Side-chain replacements in a nanobody against a TetR family regulator

The target is a TetR family transcriptional regulator from Gammaproteobacteria.

Target sequence: MTMQNKMATTRSVGRPSKKQPKISAEIIINAAIKFIDYHGFSALSMRALAKEMGINPMTIYYYFEDKECLVKSIANHLYADIKPNLSDTPSEQIKQLLTEYRGYIVRYPELTLSIFNHPNTFPEQAKRITDTLINLAMKLSLSPEQATLWVYILVDFTHGAALAVSNRQNMDNDISDINYYHQGIDALLRNLNKDYI

Starting nanobody: EVQLQASGGGFVQPGGSLRLSCAASGSLRRLIRIGWFRQAPGKEREFVSAIPWFWSTLSYYADSVKGRFTISRDNSKNTVYLQMNSLRAEDTATYYCAPVLIIAFRVIPLYWGQGTQVTVSS

A model of the two together, with the target as the first chain:
Amino acid sequence: MTMQNKMATTRSVGRPSKKQPKISAEIIINAAIKFIDYHGFSALSMRALAKEMGINPMTIYYYFEDKECLVKSIANHLYADIKPNLSDTPSEQIKQLLTEYRGYIVRYPELTLSIFNHPNTFPEQAKRITDTLINLAMKLSLSPEQATLWVYILVDFTHGAALAVSNRQNMDNDISDINYYHQGIDALLRNLNKDYI
Amino acid sequence: EVQLQASGGGFVQPGGSLRLSCAASGSLRRLIRIGWFRQAPGKEREFVSAIPWFWSTLSYYADSVKGRFTISRDNSKNTVYLQMNSLRAEDTATYYCAPVLIIAFRVIPLYWGQGTQVTVSS
């Protein structure tokens, strides 16, 4: 296969002539995500990223105090698009949010594990998703305390299922893994209301 | 890694229809979204449509194709489709599918495969 793309293809095409690309936090985040996809999370450092981008490392430090700040920002940017489809029922919205979140864990398991090991990197978007899940669970007639407990159960199941897939040696097309995950979520959601009284 | 293969291009008259296919293979667990892009001669690639790999209710469309194009997914075939109706001469392009992320309201293609040619002419 000769179709591997160059990383960070943000260079201008043709003669945009006198324009110079300006470095921004979002340009650095996009480059870091591509870096992780090509080289792996363990290879990520402020200096390695700067070298890949062809910039001075101090430019990255201007936007991100350290690697942990960068990792938090990457997670925030990735998770920001995880939003409920408001036309669905609360149960379907919960399933949708968790399924999308699972996808990011499966794709970036080391990023997720790094956040677990460094509590100060917990992204605001993960809190937003958790709060959304709790609110949806309360729409299923749960008290705030019950909703919080069940959301932790669902999120912990999702983390476990996603990390287990990431560790498998047998790299199937993954359709059976998502089906098993959905069966587990469906089973948990079906039993949410049965034992609360 | 994920490999995506676009196919189904051809010649069609204005007002006609065509369905493109994007077949996915390899490490499908790493897919989040698949997007369609197109490149007309002398122009830059532009976004056409995107769909989540594991959930189909949040599809995205470029304004120029809304109402005419429909993106869909068949999980049993690991394939994403782009149904193109009411085709116009300006839809003539090479069409590419790619894995994508959405970051700051932009659709970011991760890498490219080979495209399929769509030509709309009388």
């Amino acid at each position: 296969m000769t179709m591997q793309n160059k990383m960070a293809t943000t260079r201008s095409v043709g003669r945009p002539s006198k324009k110079q690309p300006k470095i921004s936090a979002e340009i650095i985040i996009n480059a870091a995500i591509k870096f992780i996809d090509y080289h792996g999370f363990s290879a990520l450092s402020m200096r390695a990223l700067a070298k890949e981008m062809g910039i001075n490392p101090m430019t990255i430090y201007y936007y991100f105090e350290d690697k942990e700040c960068l990792v938090k920002s990457i997670a925030n940017h990735l998770y920001a698009d995880i939003k409920p489809n408001l036309s669905d029922t609360p149960s379907e919205q919960i399933k949708q949010l968790l399924t999308e979140y699972r996808g990011y864990i499966v794709r970036y398991p080391e990023l997720t594990l790094s956040i677990f090991n460094h509590p100060n990197t917990f992204p605001e978007q993960a809190k937003r998703i958790t709060d959304t899940l709790i609110n949806l669970a309360m729409k299923l007639s749960l008290s705030p305390e019950q909703a919080t407990l069940w959301v932790y159960i669902l999120v912990d199941f999702t983390h476990g299922a996603a990390l287990a897939v990431s560790n498998r040696q047998n790299m199937d097309n993954d359709i059976s893994d998502i089906n098993y995950y959905h069966q587990g979520i469906d089973a948990l959601l079906r039993n949410l209301n049965k034992d609360y009284i | 890694e994920v490999q995506l293969q676009a196919s189904g291009g051809g010649f069609v008259q204005p007002g006609g229809s065509l369905r493109l296919s994007c077949a996915a293979s390899g490490s499908l667990r790493r897919l989040i979204r698949i997007g369609w892009f197109r490149q007309a001669p002398g122009k830059e690639r532009e976004f056409v449509s995107a769909i989540p790999w594991f959930w189909s209710t949040l599809s995205y469309y470029a304004d120029s194709v809304k109402g005419r194009f429909t993106i869909s997914r068949d999980n049993s075939k690991n394939t994403v489709y782009l149904q193109m109706n009411s085709l116009r001469a300006e839809d003539t392009a090479t069409y590419y599918c790619a894995p994508v992320l959405i970051i700051a309201f932009r659709v970011i293609p991760l890498y490219w495969g080979q495209g399929t040619q769509v030509t709309v002419s009388s």

All structures and binding effects here are computed, not measured.

The first trial makes Arg30Gly/Tyr111Glu in the nanobody's CDR1 and CDR3 (numbering is sequential along each chain). The starting design is the template, meaning the best so far, and it has no reliable docking position, so neither old residue has known partners. The predicted outcome is a decline. The variant does not settle on the target either, leaving no contacts to explain it.

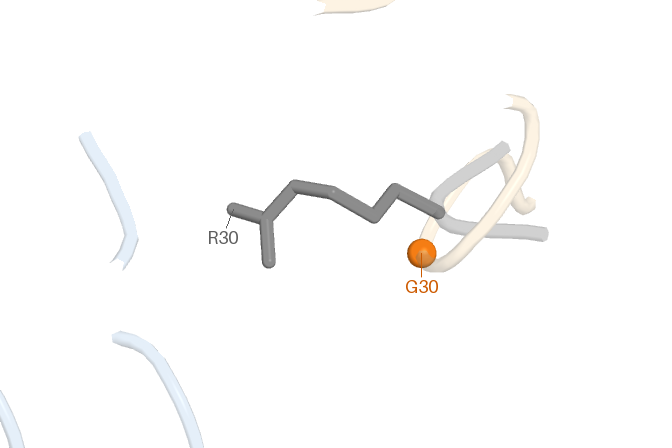
Arg30Gly, with the old binder overlaid on the new pose: the old side chain is gray and the new orange, while target residues, blue in these close-ups, are too distant to appear. In every panel, a dashed line is a polar contact in that particular model; only those that persist from model to model count as bonds in the text.

Next is Phe54Leu in CDR2, where the aromatic ring has no assignable contact. With this replacement, the binder is predicted to hold the target more loosely. Leucine keeps the position hydrophobic, but the pose stays uncertain and the cause unclear.

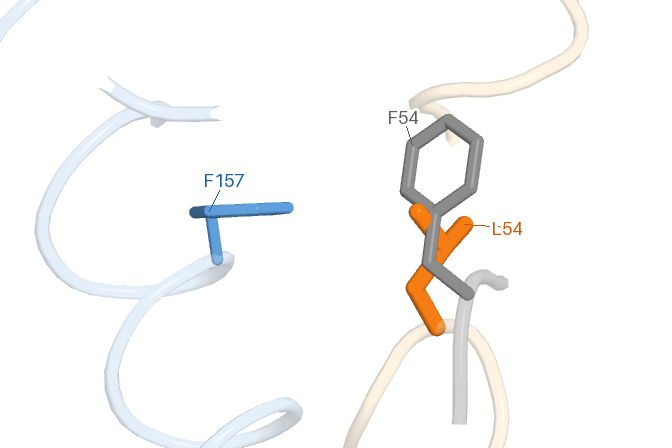
Phe54Leu near target Phe157, with the old binder overlaid on the new pose.

Phe54Ile/Leu58Glu changes two CDR2 residues, both without defined partners. It seems from the prediction that the pair is unfavorable to binding. There is still no trustworthy pose, and the branched side chain's effect cannot be separated from the added charge.

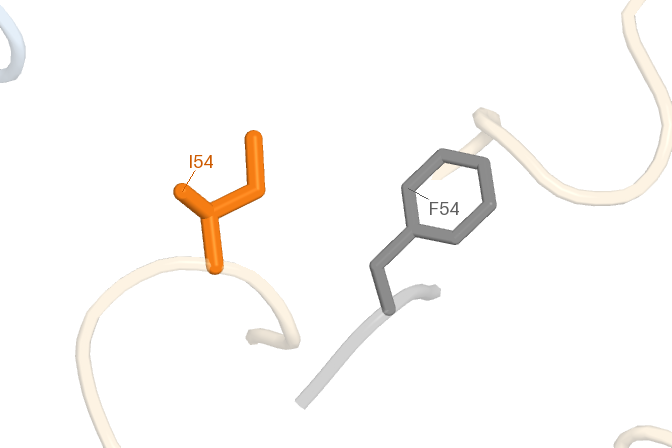
Phe54Ile, with the old binder overlaid on the new pose and no target residue close enough to draw.

Ser27Arg lengthens a CDR1 side chain whose contacts are also unknown. This variant is expected to bind about as well as the template. The extra positive charge brings no settled pose, and the template stays.

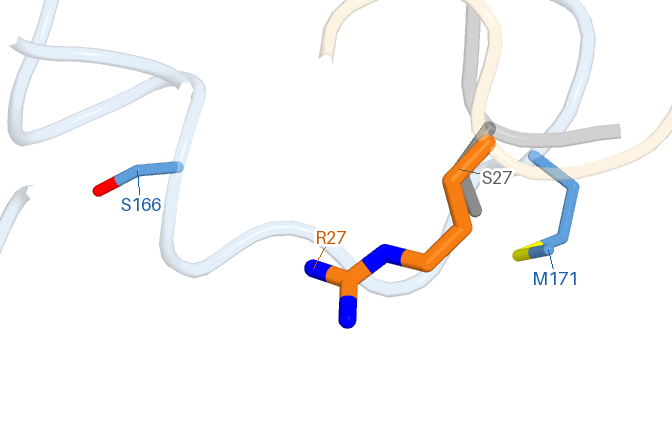
Ser27Arg with target Ser166 and Met171.

The next trial combines Ser27Phe/Leu28Tyr/Arg30Ile in CDR1 with Tyr111His in CDR3, none at a position with established partners. The computed outcome is a decline. A more hydrophobic CDR1 does not anchor this variant, and no single replacement can be blamed.

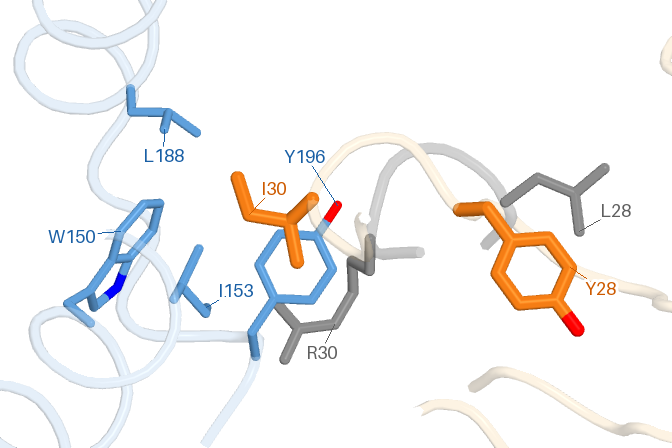
Arg30Ile and Leu28Tyr with target Trp150, Ile153, Leu188 and Tyr196, the old binder overlaid on the new pose.

Arg30Asp reverses the charge at that still unplaced CDR1 position. Once it is made, the binder is predicted to bind more loosely. The pose remains unresolved, but this lone replacement suggests that arginine contributes something aspartate cannot.

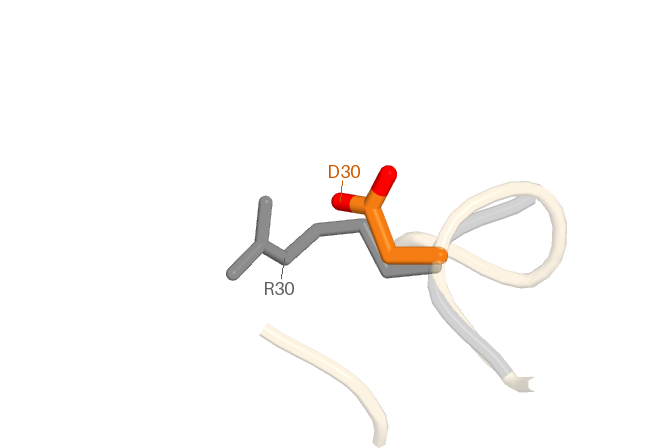
Arg30Asp, with the old binder overlaid on the new pose and no target residue within drawing range.

Ile102Ser/Arg106Asn puts small polar side chains at two CDR3 positions without known contacts. The pair appears highly favorable to predicted binding and becomes the template. The nanobody now has a defined pose, with Ser102 brushing target His77 and Asp81, while Asn106 has no steady partner. Such light contacts hardly explain the gain. Shedding bulk or charge may let the loop settle, though neither replacement can be credited alone.

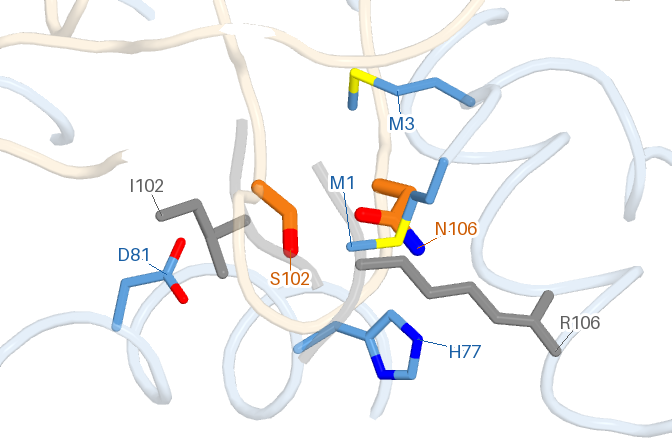
Ile102Ser and Arg106Asn with target Met1, Met3, His77 and Asp81.

Val107Tyr enlarges a CDR3 residue that rests against target Asn30, Ile33 and Lys34. The variant is a weaker binder in the model. Tyrosine meets the same residues, and binder Arg30 gains a salt bridge to target Asp37 while Ser102 gains a hydrogen bond to target Asp81. However, binder Arg33 loses its packing and salt bridge with Asp81. The larger ring may nudge the loops away from that more valuable pairing.

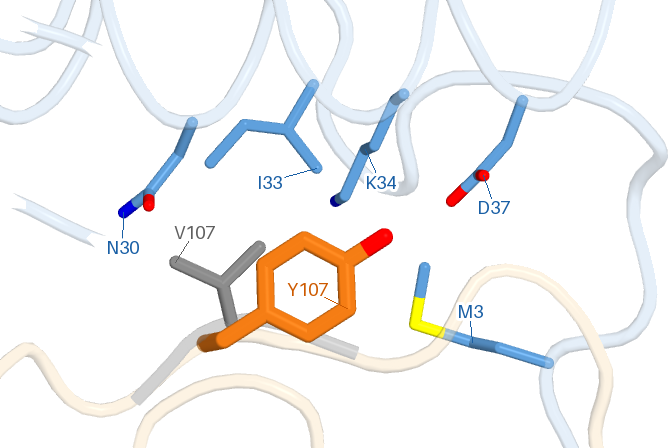
Val107Tyr with target Asn30, Ile33, Lys34 and Asp37.

Arg30Thr shortens a CDR1 residue that hydrogen bonds with target Arg107 in two ways, through its own backbone and to the target's backbone, despite the neighboring like charges. The predicted outcome is a steep decline. Threonine keeps only the bond from its own backbone. Arginine's reach to the target's backbone probably outweighs the repulsion, which also fits the earlier aspartate result.

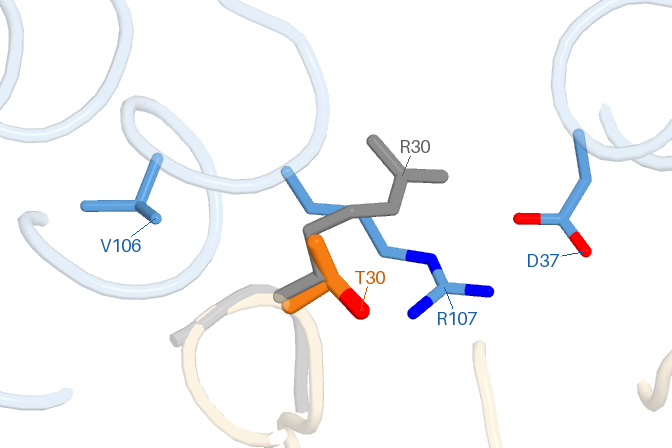
Arg30Thr with target Asp37, Val106 and Arg107.

Leu58His alters a CDR2 residue lying against target Asn85. With histidine there, the binder is expected to bind more tightly, and this becomes the template. His58 only grazes Asn85, so the contacts do not account for the gain. A polar ring may simply suit these polar surroundings better than leucine.

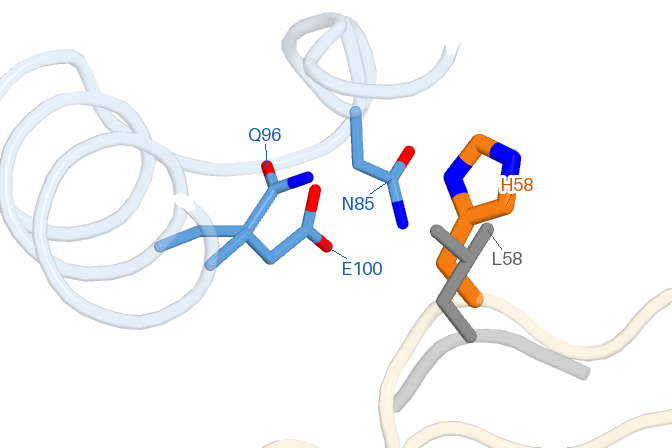
Leu58His with target Asn85, Gln96 and Glu100.

Leu28Thr/Phe54His/Phe105Gly/Ile108Leu spans all three loops. On the target, Leu28 packs against Asp174 and bonds to it through the binder backbone, Phe54 rests on Ile178, Phe105 covers Glu26 and His77, and Ile108 skims Lys34. The set looks favorable to predicted binding and is carried forward as the template.

The pose shifts. Thr28 and Gly105 keep only light contact with Asp174 and Glu26, His54 stays on Ile178, and Leu108 settles against Asn30, Ile33 and Lys34 as binder Val107 leaves the first two. Binder Glu1 gains a salt bridge with target Arg107, and binder Arg30 packs against that arginine and pairs with target Asp37. Binder Leu101 loses a backbone hydrogen bond to target Tyr104. The gain plausibly comes from this reseating, with no one replacement isolated.

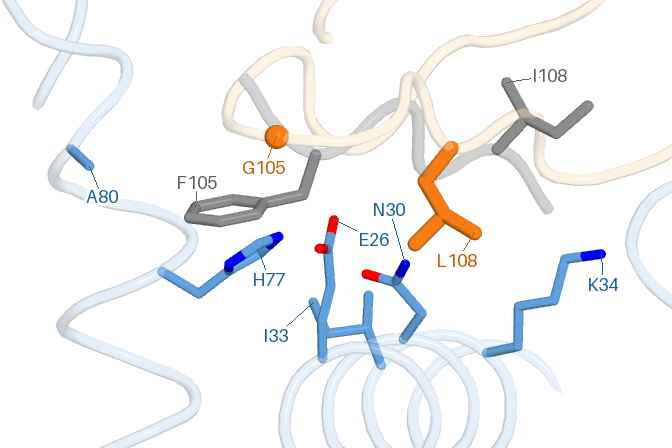
Ile108Leu and Phe105Gly with target Glu26, Asn30, Ile33, Lys34, His77 and Ala80.

Arg29Leu/Arg30Phe makes two CDR1 residues hydrophobic. Arg29 lies against target Val165 and Asp174, and Arg30 holds target Asp37 and Arg107. This variant is predicted to be a much weaker binder, and it has no dependable pose. Phenylalanine cannot supply arginine's salt bridge or side-chain hydrogen bonds, a likely cause, although Leu29 may contribute.

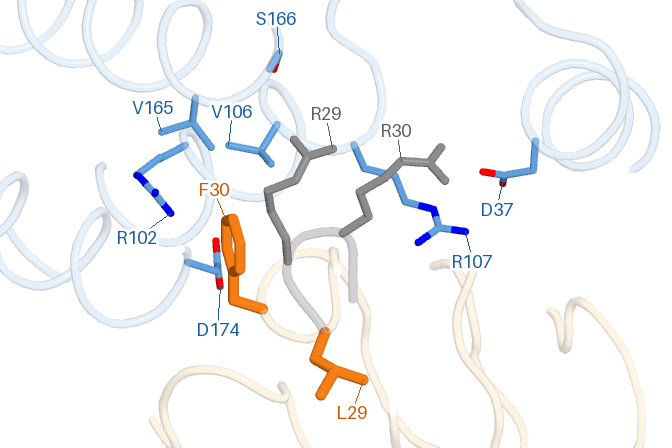
Arg29Leu and Arg30Phe, overlaid on the earlier pose, with target Asp37, Arg107, Val165 and Asp174.

His54Tyr/Trp55Gly/Ser102Arg/Asn106Thr changes CDR2 and CDR3. On the target, His54 contacts Ile178, Trp55 covers Thr99 and Glu100, Ser102 hydrogen bonds to His77, and Asn106 packs against Glu26 and bonds to it through the binder backbone. The computed outcome is a decline.

Tyr54 keeps Ile178, Arg102 packs against His77 and forms a salt bridge with Glu26, and Thr106 adds a hydrogen bond to Glu26. Gly55, though, scarcely reaches Thr99, while binder Thr57 loses target Asn85 and Gln96 and His58 loses its bond to the target's Lys83 backbone. Removing the tryptophan may loosen CDR2 more than the new polar contacts can repay.

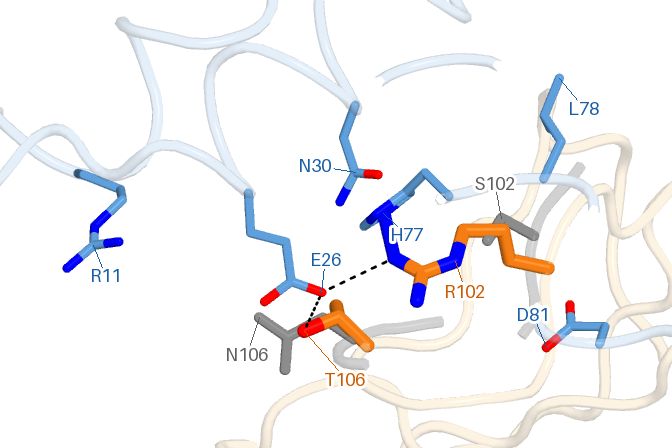
Ser102Arg and Asn106Thr with target Glu26, Asn30, His77 and Asp81.

Arg30Val/Ser102Pro/Ile103Ala/Gly105Pro involves Arg30's links to target Asp37 and Arg107, Ser102's bond to target His77, Ile103's packing and backbone bond with target Asp81, and Gly105's light touch on target Glu26. With these replacements, the binder is predicted to bind far more loosely. No reliable pose survives. Losing the arginine could suffice, and the prolines may also distort CDR3.

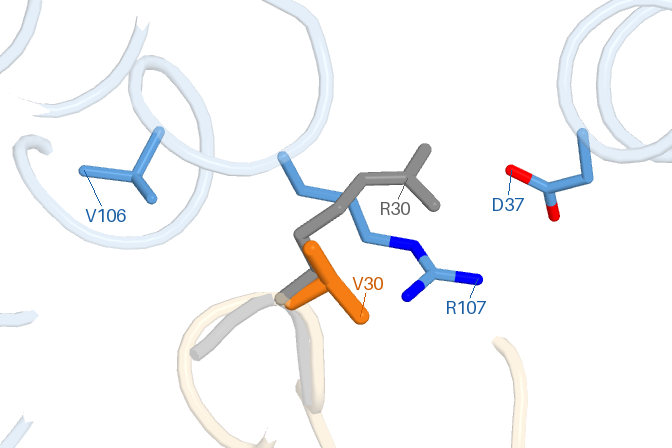
Arg30Val with target Asp37, Val106 and Arg107.

Thr57Val/Ala104Gly modifies a CDR2 residue against target Asn85 and Gln96 and a CDR3 residue whose backbone bonds to target Asp81. In the model, the pair seems strongly unfavorable to binding. Both positions keep their contacts, and hydrogen bonds appear from the binder's Leu101 backbone to target Tyr104 and from Ser102 to Asp81. Yet binder Glu1 loses its salt bridge, and binder Arg33 and Leu101 stop packing against target Asp81 and Asp37, respectively. A missing hydroxyl in polar surroundings or a floppier CDR3 might be responsible, but the size of the drop is not obvious from the contacts.

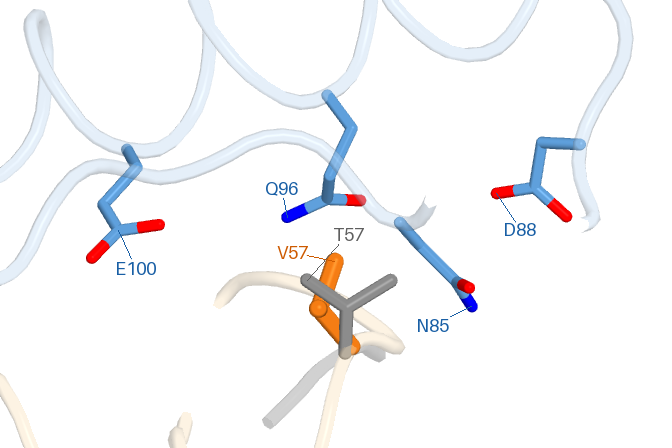
Thr57Val with target Asn85, Asp88, Gln96 and Glu100.

Ser102Gly/Leu110Phe changes two CDR3 residues. Ser102 bonds to target His77, while Leu110 sits against target Asp37 and Tyr38, with a backbone hydrogen bond to the latter. The variant is expected to be a much weaker binder. The pose moves, leaving Gly102 just grazing Asp81 and Phe110 just grazing Tyr38. The Leu101 backbone bond to Tyr104 returns, but Glu1's salt bridge goes, as does the packing of Arg33 on Asp81 and Thr57 on Asn85. Glycine lacks the hydroxyl, and the ring may fit poorly in leucine's place.

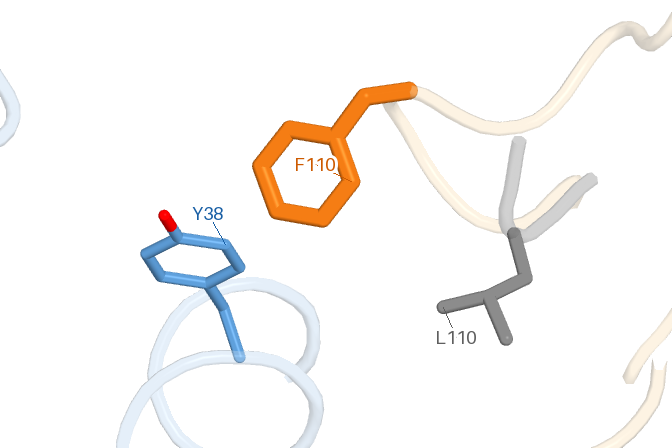
Leu110Phe with target Tyr38, the old binder overlaid on the new pose.

Ser56Gly/Tyr111Arg alters a CDR2 serine with no steady partner and a CDR3 tyrosine that skims target Tyr38. The predicted outcome is a decline. Gly56 likewise has no partner and Arg111 still skims Tyr38, but binder Ile32 leaves target Gly103, and Thr57 leaves target Asn85 and Gln96. The old residues may help position the loops without contacting much themselves.

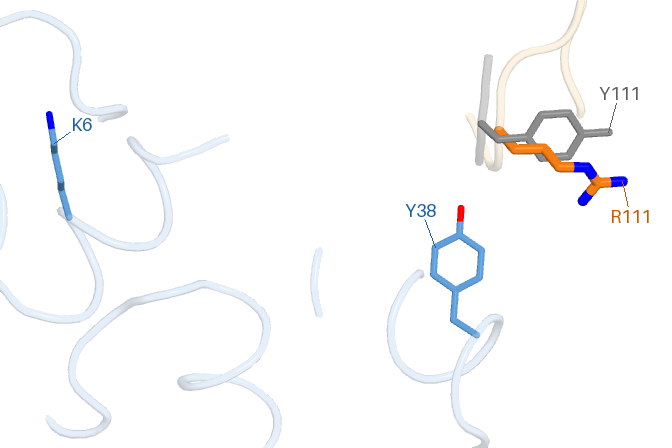
Tyr111Arg with target Lys6 and Tyr38.

The best design carries Leu28Thr/Phe54His/Leu58His/Ile102Ser/Phe105Gly/Arg106Asn/Ile108Leu. It has a confidently modelled interface and is predicted to bind far better than the start.

Final nanobody: EVQLQASGGGFVQPGGSLRLSCAASGSTRRLIRIGWFRQAPGKEREFVSAIPWHWSTHSYYADSVKGRFTISRDNSKNTVYLQMNSLRAEDTATYYCAPVLSIAGNVLPLYWGQGTQVTVSS

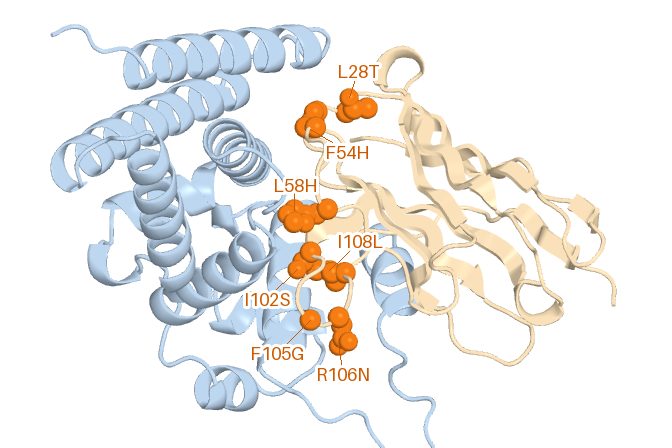
The final complex, with the target pale blue, the binder pale orange and side chains that differ from the start as orange spheres.

For this target, the predictions favor arginine at binder position 30, reaching target Asp37 and the Arg107 backbone; every variant without it fares worse. Target Asp81 is another anchor, taking a salt bridge from binder Arg33 and backbone hydrogen bonds from Ile103 and Ala104. Binder Glu1 supplies an acid for target Arg107.

Around these, the models favor aliphatic residues at binder 32, 101, 108 and 110, against the target's 103–107 and 30–38 stretches, and small polar ones at 102 and 106, facing target His77 and Glu26. In CDR2 they favor tryptophan at 55 over target Thr99 and Glu100, threonine at 57 by target Asn85 and Gln96, and histidine at 58 by the target's Lys83 backbone. Many of these preferences rest on combined replacements and remain tentative. The predictions argue against a bulky ring at binder 107 and, less certainly, a ring at 110, prolines at 102 and 105, and glycine at 55, 56, 102 or 104.